# Reading a nanobody interface on an HPt domain, mutation by mutation

The target is an HPt domain-containing protein from an Acidobacteriota bacterium: MRGRKTLDAQALLATVDGDKEFLRRLVDLFFESCPGYLSEMRDSIARGHREGFCKAAHALKGGLGALHADASFDPALQMERIGREGNLAEAGQLQTVLEQELELLRPALTDLAERGAG

The binder is a nanobody, which starts as: QVQLQESGGGSVQPGGSLTLSCAASGYTDNIFADGWFRQAPGKENEGVAAILASTGTSTYADSVKGRFTISRDNAKDTVYLRMNSLKPEDTAIYYCASLIYDEDTPKSYLYWGQGTQVTVSS

Modelled complex:
């Protein structure tokens, strides 16, 4: 099983029935929302605000799941688990990993939305 | 499991306004995002606007930015497209679409409405 793909392009295209215009809107919508989620998570780590952290991590994970972005989804899921039961002080390094994966995800999604999987 | 019904289309003069509605019914709890799309005769589908159900975060195509506004009433599971300063180029069949994401399965599903005609002519 390959759980570390930046993007499962075939699964995402199947989700949108191959509609590139819907895909383009979905990609734009995701990246419009990301800075708010990341900022809320980062601020919540600094302030120990568990509830705000959990909500932001859950929302980001959901978006990554809907996009079939496995490599970014995994650290987002771990962030959500830390928010529920873990030590928020330990989340900083994992958020750095998540942000690095999101930087790889952006060109992958943009390329798919412009050219399709072919 | 989700049905979408557009309404509010019609004919207006250039510079006029219309508001489209898209009512969702069925298993609507997992709607992740909605969008408005349009298809003019002889043209491909164009994505006009999209909105996140959870936060109301919205995006627009450059061709409509500043003139169109997408919004969502979560209590009614209804998405709106308010169209101002309409131009003949906006003439098209307008469709709404909703992406459902069930995190438990996990699976995603895309649903489309049947379309509503908007005509802008003098």
């Amino acid at each position: 099983m390959r759980g570390r793909k930046t993007l499962d392009a075939q699964a995402l295209l199947a989700t949108v029935d191959g509609d590139k215009e819907f895909l383009r809107r979905l990609v734009d919508l995701f990246f419009e929302s990301c800075p708010g989620y990341l900022s809320e998570m980062r601020d919540s780590i600094a302030r120990g605000h568990r509830e705000g952290f959990c909500k932001a991590a859950h929302a980001l994970k959901g978006g990554l799941g809907a996009l079939h972005a496995d490599a970014s989804f995994d650290p987002a899921l771990q962030m959500e688990r830390i928010g529920r039961e873990g030590n928020l002080a330990e989340a900083g390094q994992l958020q750095t990993v998540l942000e690095q994966e999101l930087e790889l995800l952006r060109p992958a999604l943009t390329d798919l939305a412009e050219r399709g999987a072919g | 499991q989700v049905q979408l019904q557009e309404s509010g289309g019609g004919s207006v003069q250039p510079g006029g306004s219309l508001t489209l509605s898209c009512a969702a019914s069925g298993y609507t709890d997992n709607i992740f995002a909605d969008g408005w799309f349009r298809q003019a005769p002889g043209k491909e589908n164009e994505g006009v606007a999209a909105i996140l159900a959870s936060t109301g975060t919205s995006t627009y195509a450059d061709s409509v930015k500043g003139r169109f506004t997408i919004s969502r009433d979560n209590a009614k599971d209804t998405v709106y497209l308010r169209m101002n300063s309409l131009k003949p180029e906006d003439t098209a069949i307008y469709y709404c679409a909703s992406l459902i994401y069930d995190e438990d399965t996990p699976k995603s599903y895309l649903y489309w409405g049947q379309g509503t005609q908007v005509t802008v002519s003098s």

The site is mostly helical. Target Phe22, Leu26 and Leu29 form a hydrophobic patch, bordered by charged residues such as Glu21, Arg25 and Glu32. Nearby, the tiny side chains of target Gly62, Gly63, Gly65 and Ala66 leave a helix face exposed. The nanobody meets this surface with its three CDR loops and part of its framework.

All structures and binding outcomes here are computed, not measured. Numbering runs sequentially along each chain, without an antibody numbering scheme. Each candidate is built on and compared with the baseline, the best design so far.

## 1. Positions 52 and 108

Problem: What happens when binder Leu52 to Phe in CDR2 is combined with Ser108 to Asn in CDR3?

Solution: Predicted binding is greatly reduced. In the baseline, Leu52 rests on target Leu29 and Ser108 on target Thr15. Both replacements are larger and may crowd the interface, but the candidate has no reliable docked arrangement in which to check.

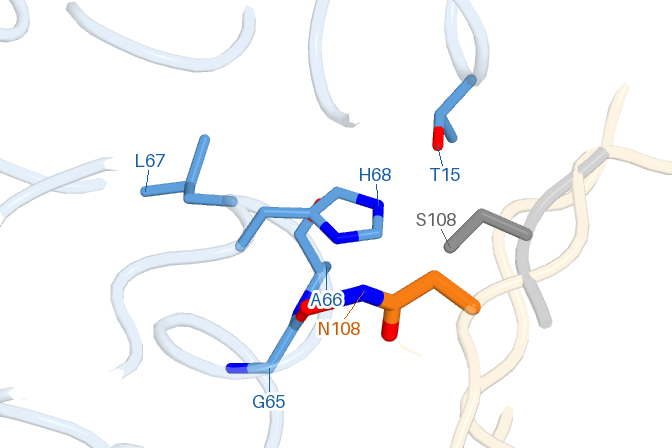
Binder Ser108 to Asn near target Thr15, Ala66 and His68, with the old side chain gray, the new one orange and target residues blue. In every panel, a dashed line is a polar contact in that particular model; the description keeps to bonds found in a majority of the models.

## 2. Positions 51 and 97

Problem: How does the binder respond to Ile51 to Arg in CDR2 and Ala97 to Met in CDR3?

Solution: The pair is predicted to strongly destabilize the complex. Arg51, like isoleucine, only grazes target Leu29, and Met97 keeps alanine's contact with target Phe22. Despite gains in CDR2, framework contacts with target Glu21 and Arg25 are lost. The added bulk may disturb how the nanobody sits.

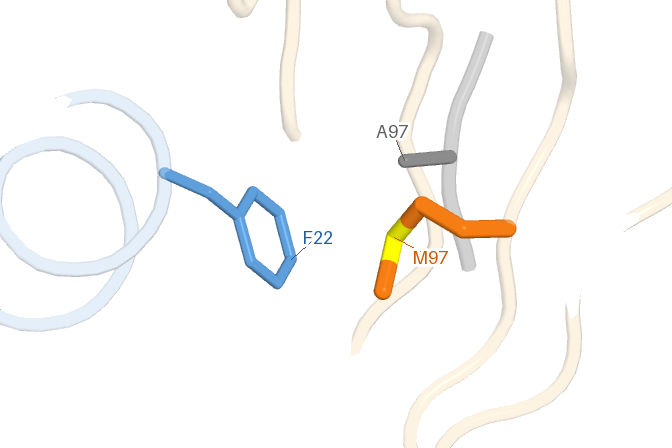
Binder Ala97 to Met beside target Phe22.

## 3. Positions 51 and 101

Problem: What about binder Ile51 to Tyr, together with Tyr101 to Ile in CDR3?

Solution: This is expected to reduce affinity. Tyr51 makes no lasting target contact. The original Tyr101 lies across target Gly62, Gly65 and Ala66, whereas the branched Ile101 misses Gly65. The whole binder also shifts, so the cause is hard to localize.

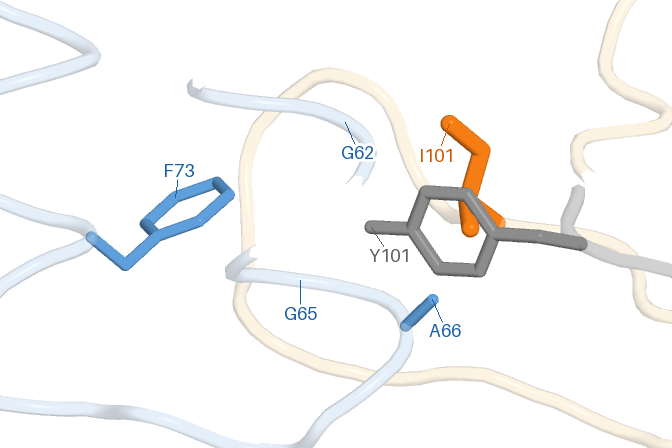
Binder Tyr101 to Ile over target Gly62, Gly65 and Ala66.

## 4. Position 101

Problem: What does binder Tyr101 to Trp do alone?

Solution: Predicted binding is reduced. The larger ring keeps tyrosine's contacts and adds target Phe73, while binder Ser108 gains hydrogen bonds. However, binder Phe32 leaves target Leu26, and binder Gly47 loses its backbone hydrogen bond to target Glu21. Extra local contact may come at a cost to the fit elsewhere.

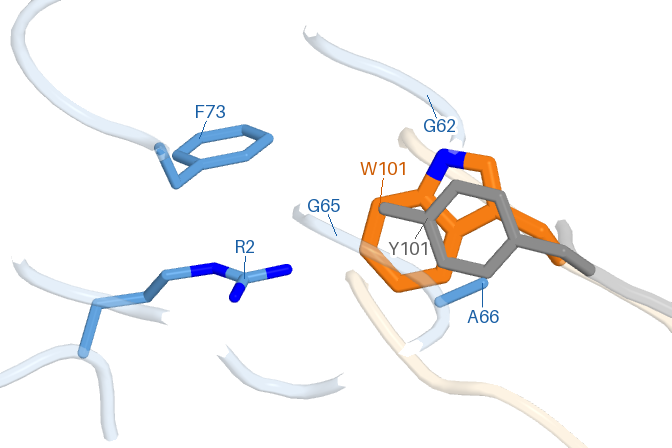
Binder Tyr101 to Trp among target Gly62, Gly65, Ala66 and Phe73.

## 5. Positions 32 and 101

Problem: How does the binder fare with Phe32 to Val in CDR1 and Tyr101 to Asn?

Solution: Predicted affinity falls sharply. Phe32 covers target Leu26, Gly63 and Ala66, but valine holds none of them, and Asn101 merely brushes target Gly62 and Ala66. The salt bridge from binder Glu103 to target Lys61 also goes. Removing both rings probably leaves this flat helix face poorly covered.

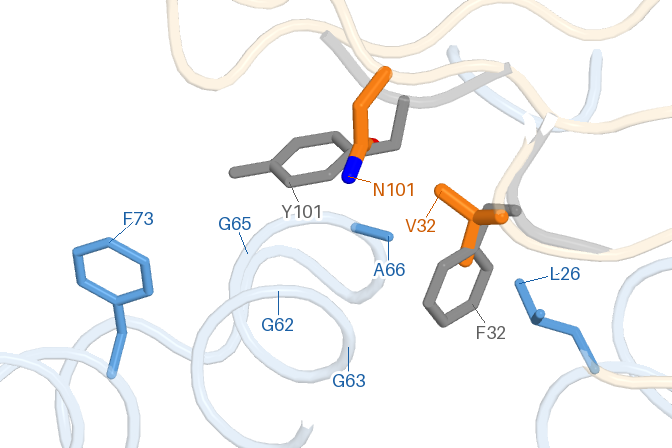
Binder Tyr101 to Asn and Phe32 to Val around target Leu26, Gly62, Gly63 and Ala66.

## 6. Positions 101 and 103

Problem: What follows from two CDR3 mutations, Tyr101 to Ser and Glu103 to Leu?

Solution: Predicted binding is essentially unchanged, and the baseline stays. Ser101 touches only target Ala66, and Leu103 trades the salt bridge with target Lys61 for a backbone hydrogen bond. New CDR2 contacts with target Arg25, Leu29 and Tyr37 may compensate. Neither the ring nor the salt bridge appears indispensable.

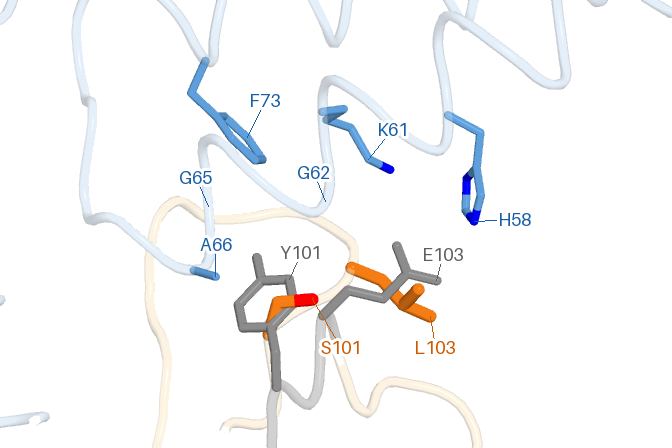
Binder Tyr101 to Ser and Glu103 to Leu near target Lys61, Gly62 and Ala66.

## 7. Position 106

Problem: What is the effect of binder Pro106 to Arg in CDR3?

Solution: It is expected to enhance affinity, and Arg106 joins the baseline. Proline has no stable contact with the target. Arginine forms a salt bridge with target Asp70 and lies against target Phe73. Its long chain and flat, charged tip plausibly suit an aromatic ring with an acid nearby.

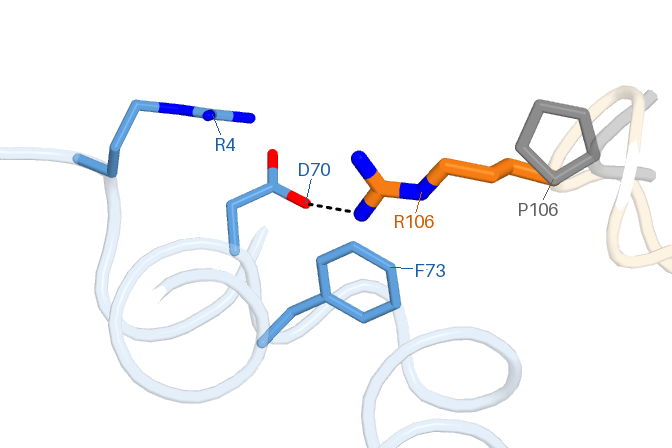
Binder Pro106 to Arg near target Arg4, Asp70 and Phe73.

## 8. Positions 57 and 100

Problem: What do binder Thr57 to Leu in CDR2 and Ile100 to Val in CDR3 do together?

Solution: Predicted binding is improved, and both are carried forward. Leu57 meets target Glu32 and Ser33, as threonine does, perhaps covering their carbon atoms better. Neither residue at 100 steadily touches the target.

Elsewhere, binder Ser54 gains a hydrogen bond to target Tyr37, and binder Gly47 and Thr59 engage target Arg25, while binder Phe32 and Phe37 lose some packing. Neither mutation can take sole credit.

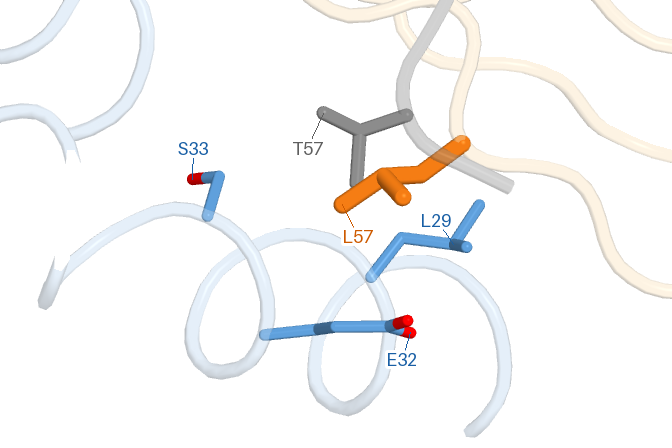
Binder Thr57 to Leu beside target Leu29, Glu32 and Ser33.

## 9. Positions 55 and 106

Problem: Where does binder Thr55 to Ile in CDR2, paired with Arg106 to Tyr, lead?

Solution: A large drop in affinity is predicted. Tyr106 still meets target Phe73, though without a positive charge. Ile55 loosens threonine's contact with target Tyr37, and binder Ser54 loses its hydrogen bond to that ring's residue. Either the lost charge or the disturbed CDR2 could be responsible.

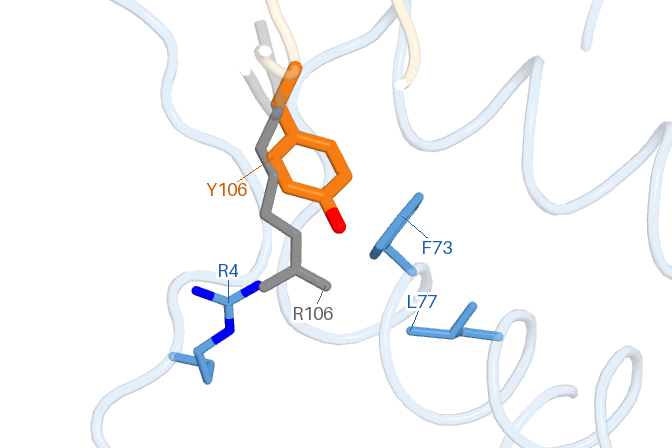
Binder Arg106 to Tyr near target Arg4, Phe73 and Leu77.

## 10. Positions 54 and 108

Problem: How does binder Ser54 to Val in CDR2 combine with Ser108 to Asn?

Solution: The complex is predicted to be much less stable. Val54 loses touch with target Tyr37. In this baseline, Ser108 hydrogen-bonds to target Thr15, His68 and the Ala66 backbone, and asparagine keeps only the bond to His68. The binder shifts as well, suggesting that the larger side chains fit awkwardly.

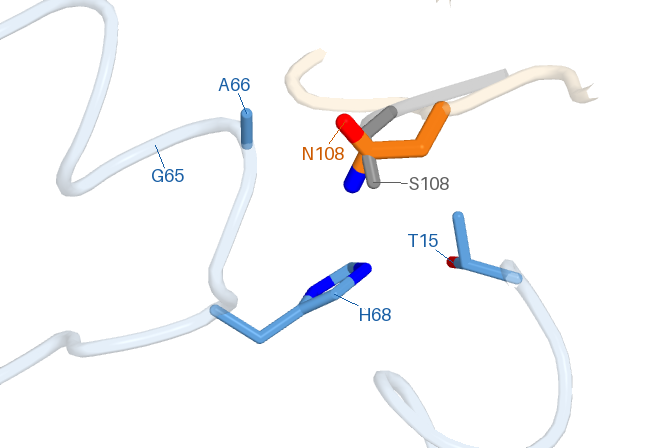
Binder Ser108 to Asn among target Thr15, Ala66 and His68.

## 11. Position 51

Problem: What comes of binder Ile51 to Leu alone?

Solution: Predicted binding is greatly reduced. Both isomers only skim target Leu29, and the contacts gained and lost elsewhere do not explain so large an effect. Since the arginine and tyrosine candidates also fall behind, isoleucine's shape may support CDR2 from within.

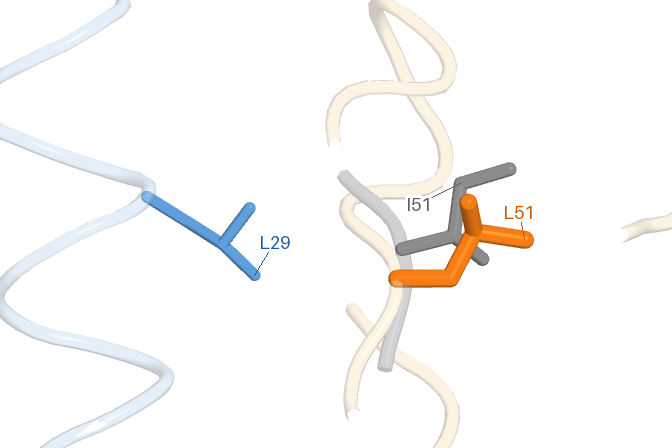
Binder Ile51 to Leu near target Leu29.

## 12. Positions 32 and 99

Problem: What if binder Phe32 to Val is paired with Leu99 to Tyr in CDR3?

Solution: The combination is expected to reduce affinity. Leu99 here touches only target Ala66, while tyrosine adds target Thr15, Phe22 and Leu26 and a hydrogen bond to the Ala66 backbone. Val32, however, gives up phenylalanine's hold on target Phe30, Gly63, Ala66 and Leu67. That loss may outweigh the gain, though Tyr99 is never tested alone.

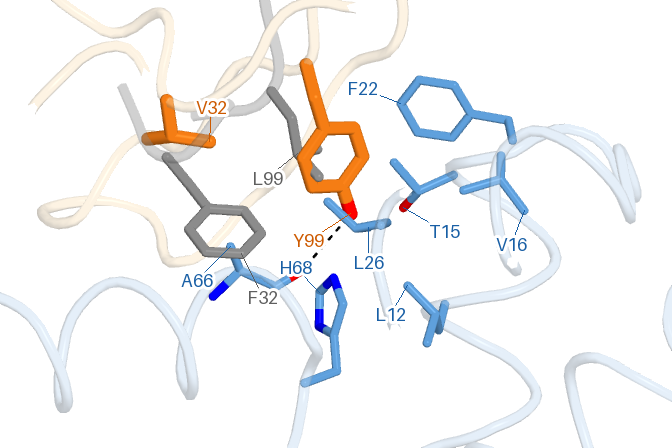
Binder Leu99 to Tyr and Phe32 to Val around target Thr15, Phe22, Leu26 and Ala66.

## 13. Positions 33 and 108

Problem: How do binder Ala33 to Val in CDR1 and Ser108 to Gly affect the complex?

Solution: They are predicted to destabilize it. Alanine scarcely reaches target Leu26, whereas Val33 settles against both Leu26 and Leu29. Gly108 makes just a backbone hydrogen bond to target Thr15. Losing serine's hydroxyl and loosening the loop may cost more than the new packing supplies.

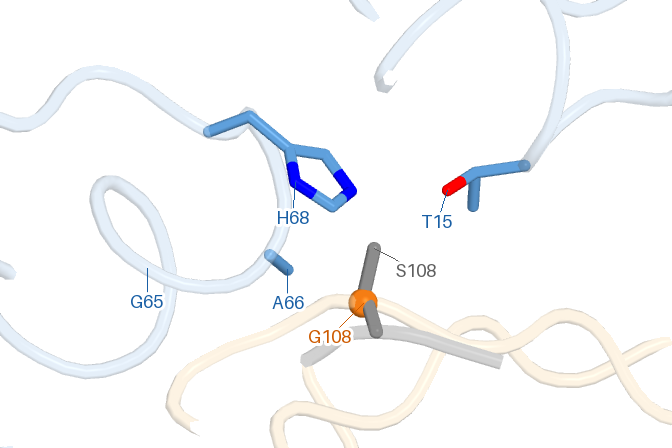
Binder Ser108 to Gly near target Thr15, Ala66 and His68.

## 14. Positions 32 and 59

Problem: What results from binder Phe32 to Leu with Thr59 to Gly in CDR2?

Solution: Expected affinity is far lower. Leu32 touches target Gly62 and Ala66 but loses Phe30, Gly63 and Leu67. Gly59 has no side chain to maintain threonine's packing against target Arg25 and Leu29. The interface probably thins in two places at once.

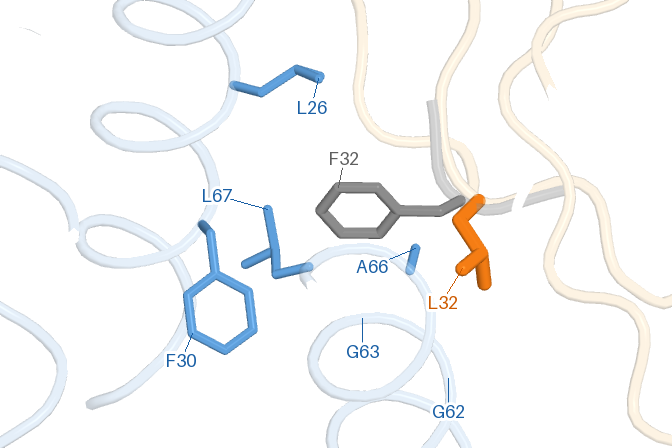
Binder Phe32 to Leu among target Phe30, Gly62, Gly63, Ala66 and Leu67.

## 15. Positions 52 and 55

Problem: How does CDR2 respond to Leu52 to Phe plus Thr55 to Ile?

Solution: Predicted binding is severely reduced. Phe52 adds target Phe30 to its Leu29 contact, and Ile55 stays on target Tyr37. Yet hydrogen bonds from binder Ser54 to target Tyr37 and from binder Gly47 to target Arg25 disappear. The bulkier loop may seat less well.

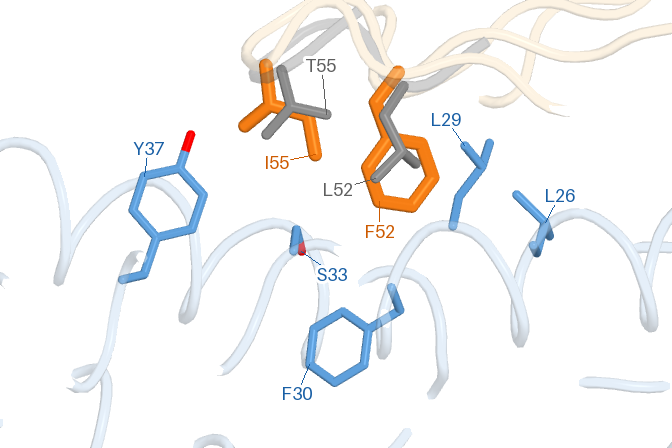
Binder Leu52 to Phe and Thr55 to Ile near target Leu29, Phe30 and Tyr37.

## 16. Positions 52 and 108

Problem: What about binder Leu52 to Lys with Ser108 to Ala?

Solution: These are predicted to destabilize the complex greatly. The binder finds no dependable placement, so its new contacts are unknown. Plausibly, lysine's charge is unwelcome beside target Leu29, and alanine cannot replace serine's hydrogen bonds.

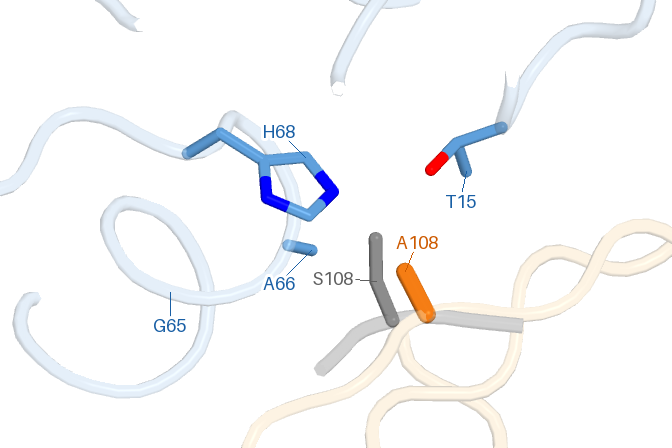
Binder Ser108 to Ala near target Thr15, Ala66 and His68.

## 17. Positions 50 and 54

Problem: What do Ala50 to Val and Ser54 to Ala, both in CDR2, do?

Solution: They are expected to enhance affinity, and both enter the baseline. Ala50 hardly reaches target Phe22 and Leu29, but valine packs against both and against Arg25. Binder Leu99 also regains target Leu26. Ala54 gives up the hydrogen bond to target Tyr37, which therefore seems dispensable. Better filling of the hydrophobic patch is a likely, though unisolated, explanation.

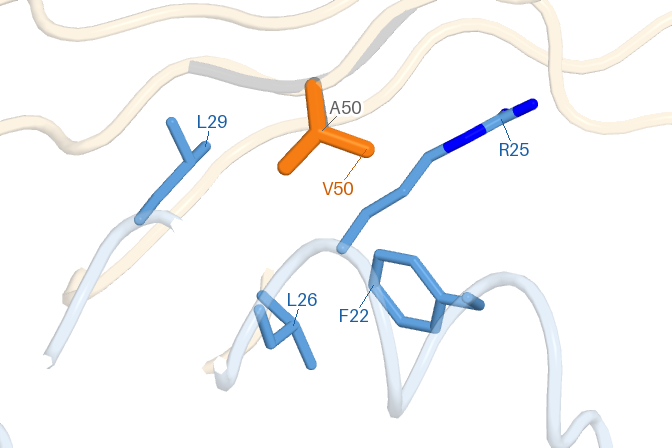
Binder Ala50 to Val against target Phe22, Arg25 and Leu29.

## 18. Positions 50 and 52

Problem: How does the binder fare with Val50 to Ala and Leu52 to Val?

Solution: Predicted binding is reduced. Ala50 retains only a faint contact with target Leu29, which the shorter Val52 still touches. Binder Leu110 leaves target Val16, and binder Glu103 approaches the like-charged target Glu80. The result fits a need for a filled patch, although both mutations could contribute.

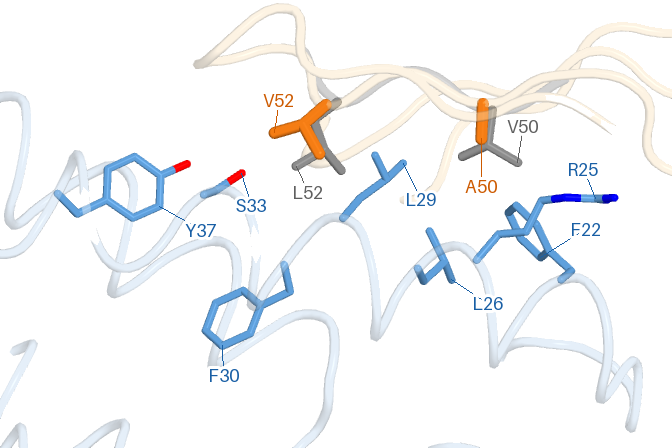
Binder Val50 to Ala and Leu52 to Val near target Phe22, Arg25 and Leu29.

## The final design

Candidate 17 is the best overall, with a confidently modelled interface and predicted binding far better than the start. It carries Ala50 to Val, Ser54 to Ala, Thr57 to Leu, Ile100 to Val and Pro106 to Arg.

Its sequence is: QVQLQESGGGSVQPGGSLTLSCAASGYTDNIFADGWFRQAPGKENEGVAVILAATGLSTYADSVKGRFTISRDNAKDTVYLRMNSLKPEDTAIYYCASLVYDEDTRKSYLYWGQGTQVTVSS

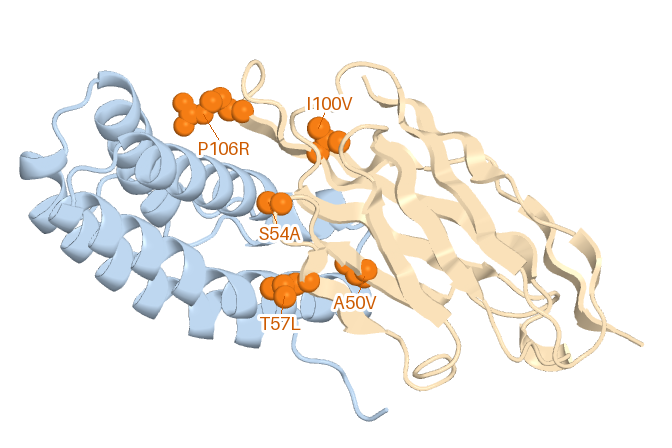
The final complex, with the target pale blue, the binder pale orange and side chains that differ from the start as orange spheres.

## What this target wants

The predictions favor well-fitted hydrophobic side chains over target Phe22, Leu26 and Leu29: binder Val50, Leu52, Leu99 and Leu110, flanked by Phe37 and Thr59. Binder Thr55 and Leu57 extend the contact to target Tyr37, Glu32 and Ser33, with a small residue at 54.

On the glycine-rich helix, they favor a ring at binder position 32, where every smaller replacement belongs to a candidate with lower predicted affinity. Binder Tyr101 serves better than tryptophan, though it can be exchanged along with Glu103 at little predicted cost.

At the edge, they favor the small hydroxyl-bearing Ser108, near target Ala66 and His68, and Arg106 against target Phe73. In the final model, that arginine lacks its earlier salt bridge and sits near the like-charged target Arg4, so packing looks like its more durable role.

The predictions argue against replacing binder Ile51, even conservatively. Evidence from paired mutations also discourages bulk or charge at 52, isoleucine at 55, glycine at 59 and removing the hydroxyl at 108. Extra contacts alone are a poor guide, because a larger side chain can gain a neighbor while the rest of the interface loosens.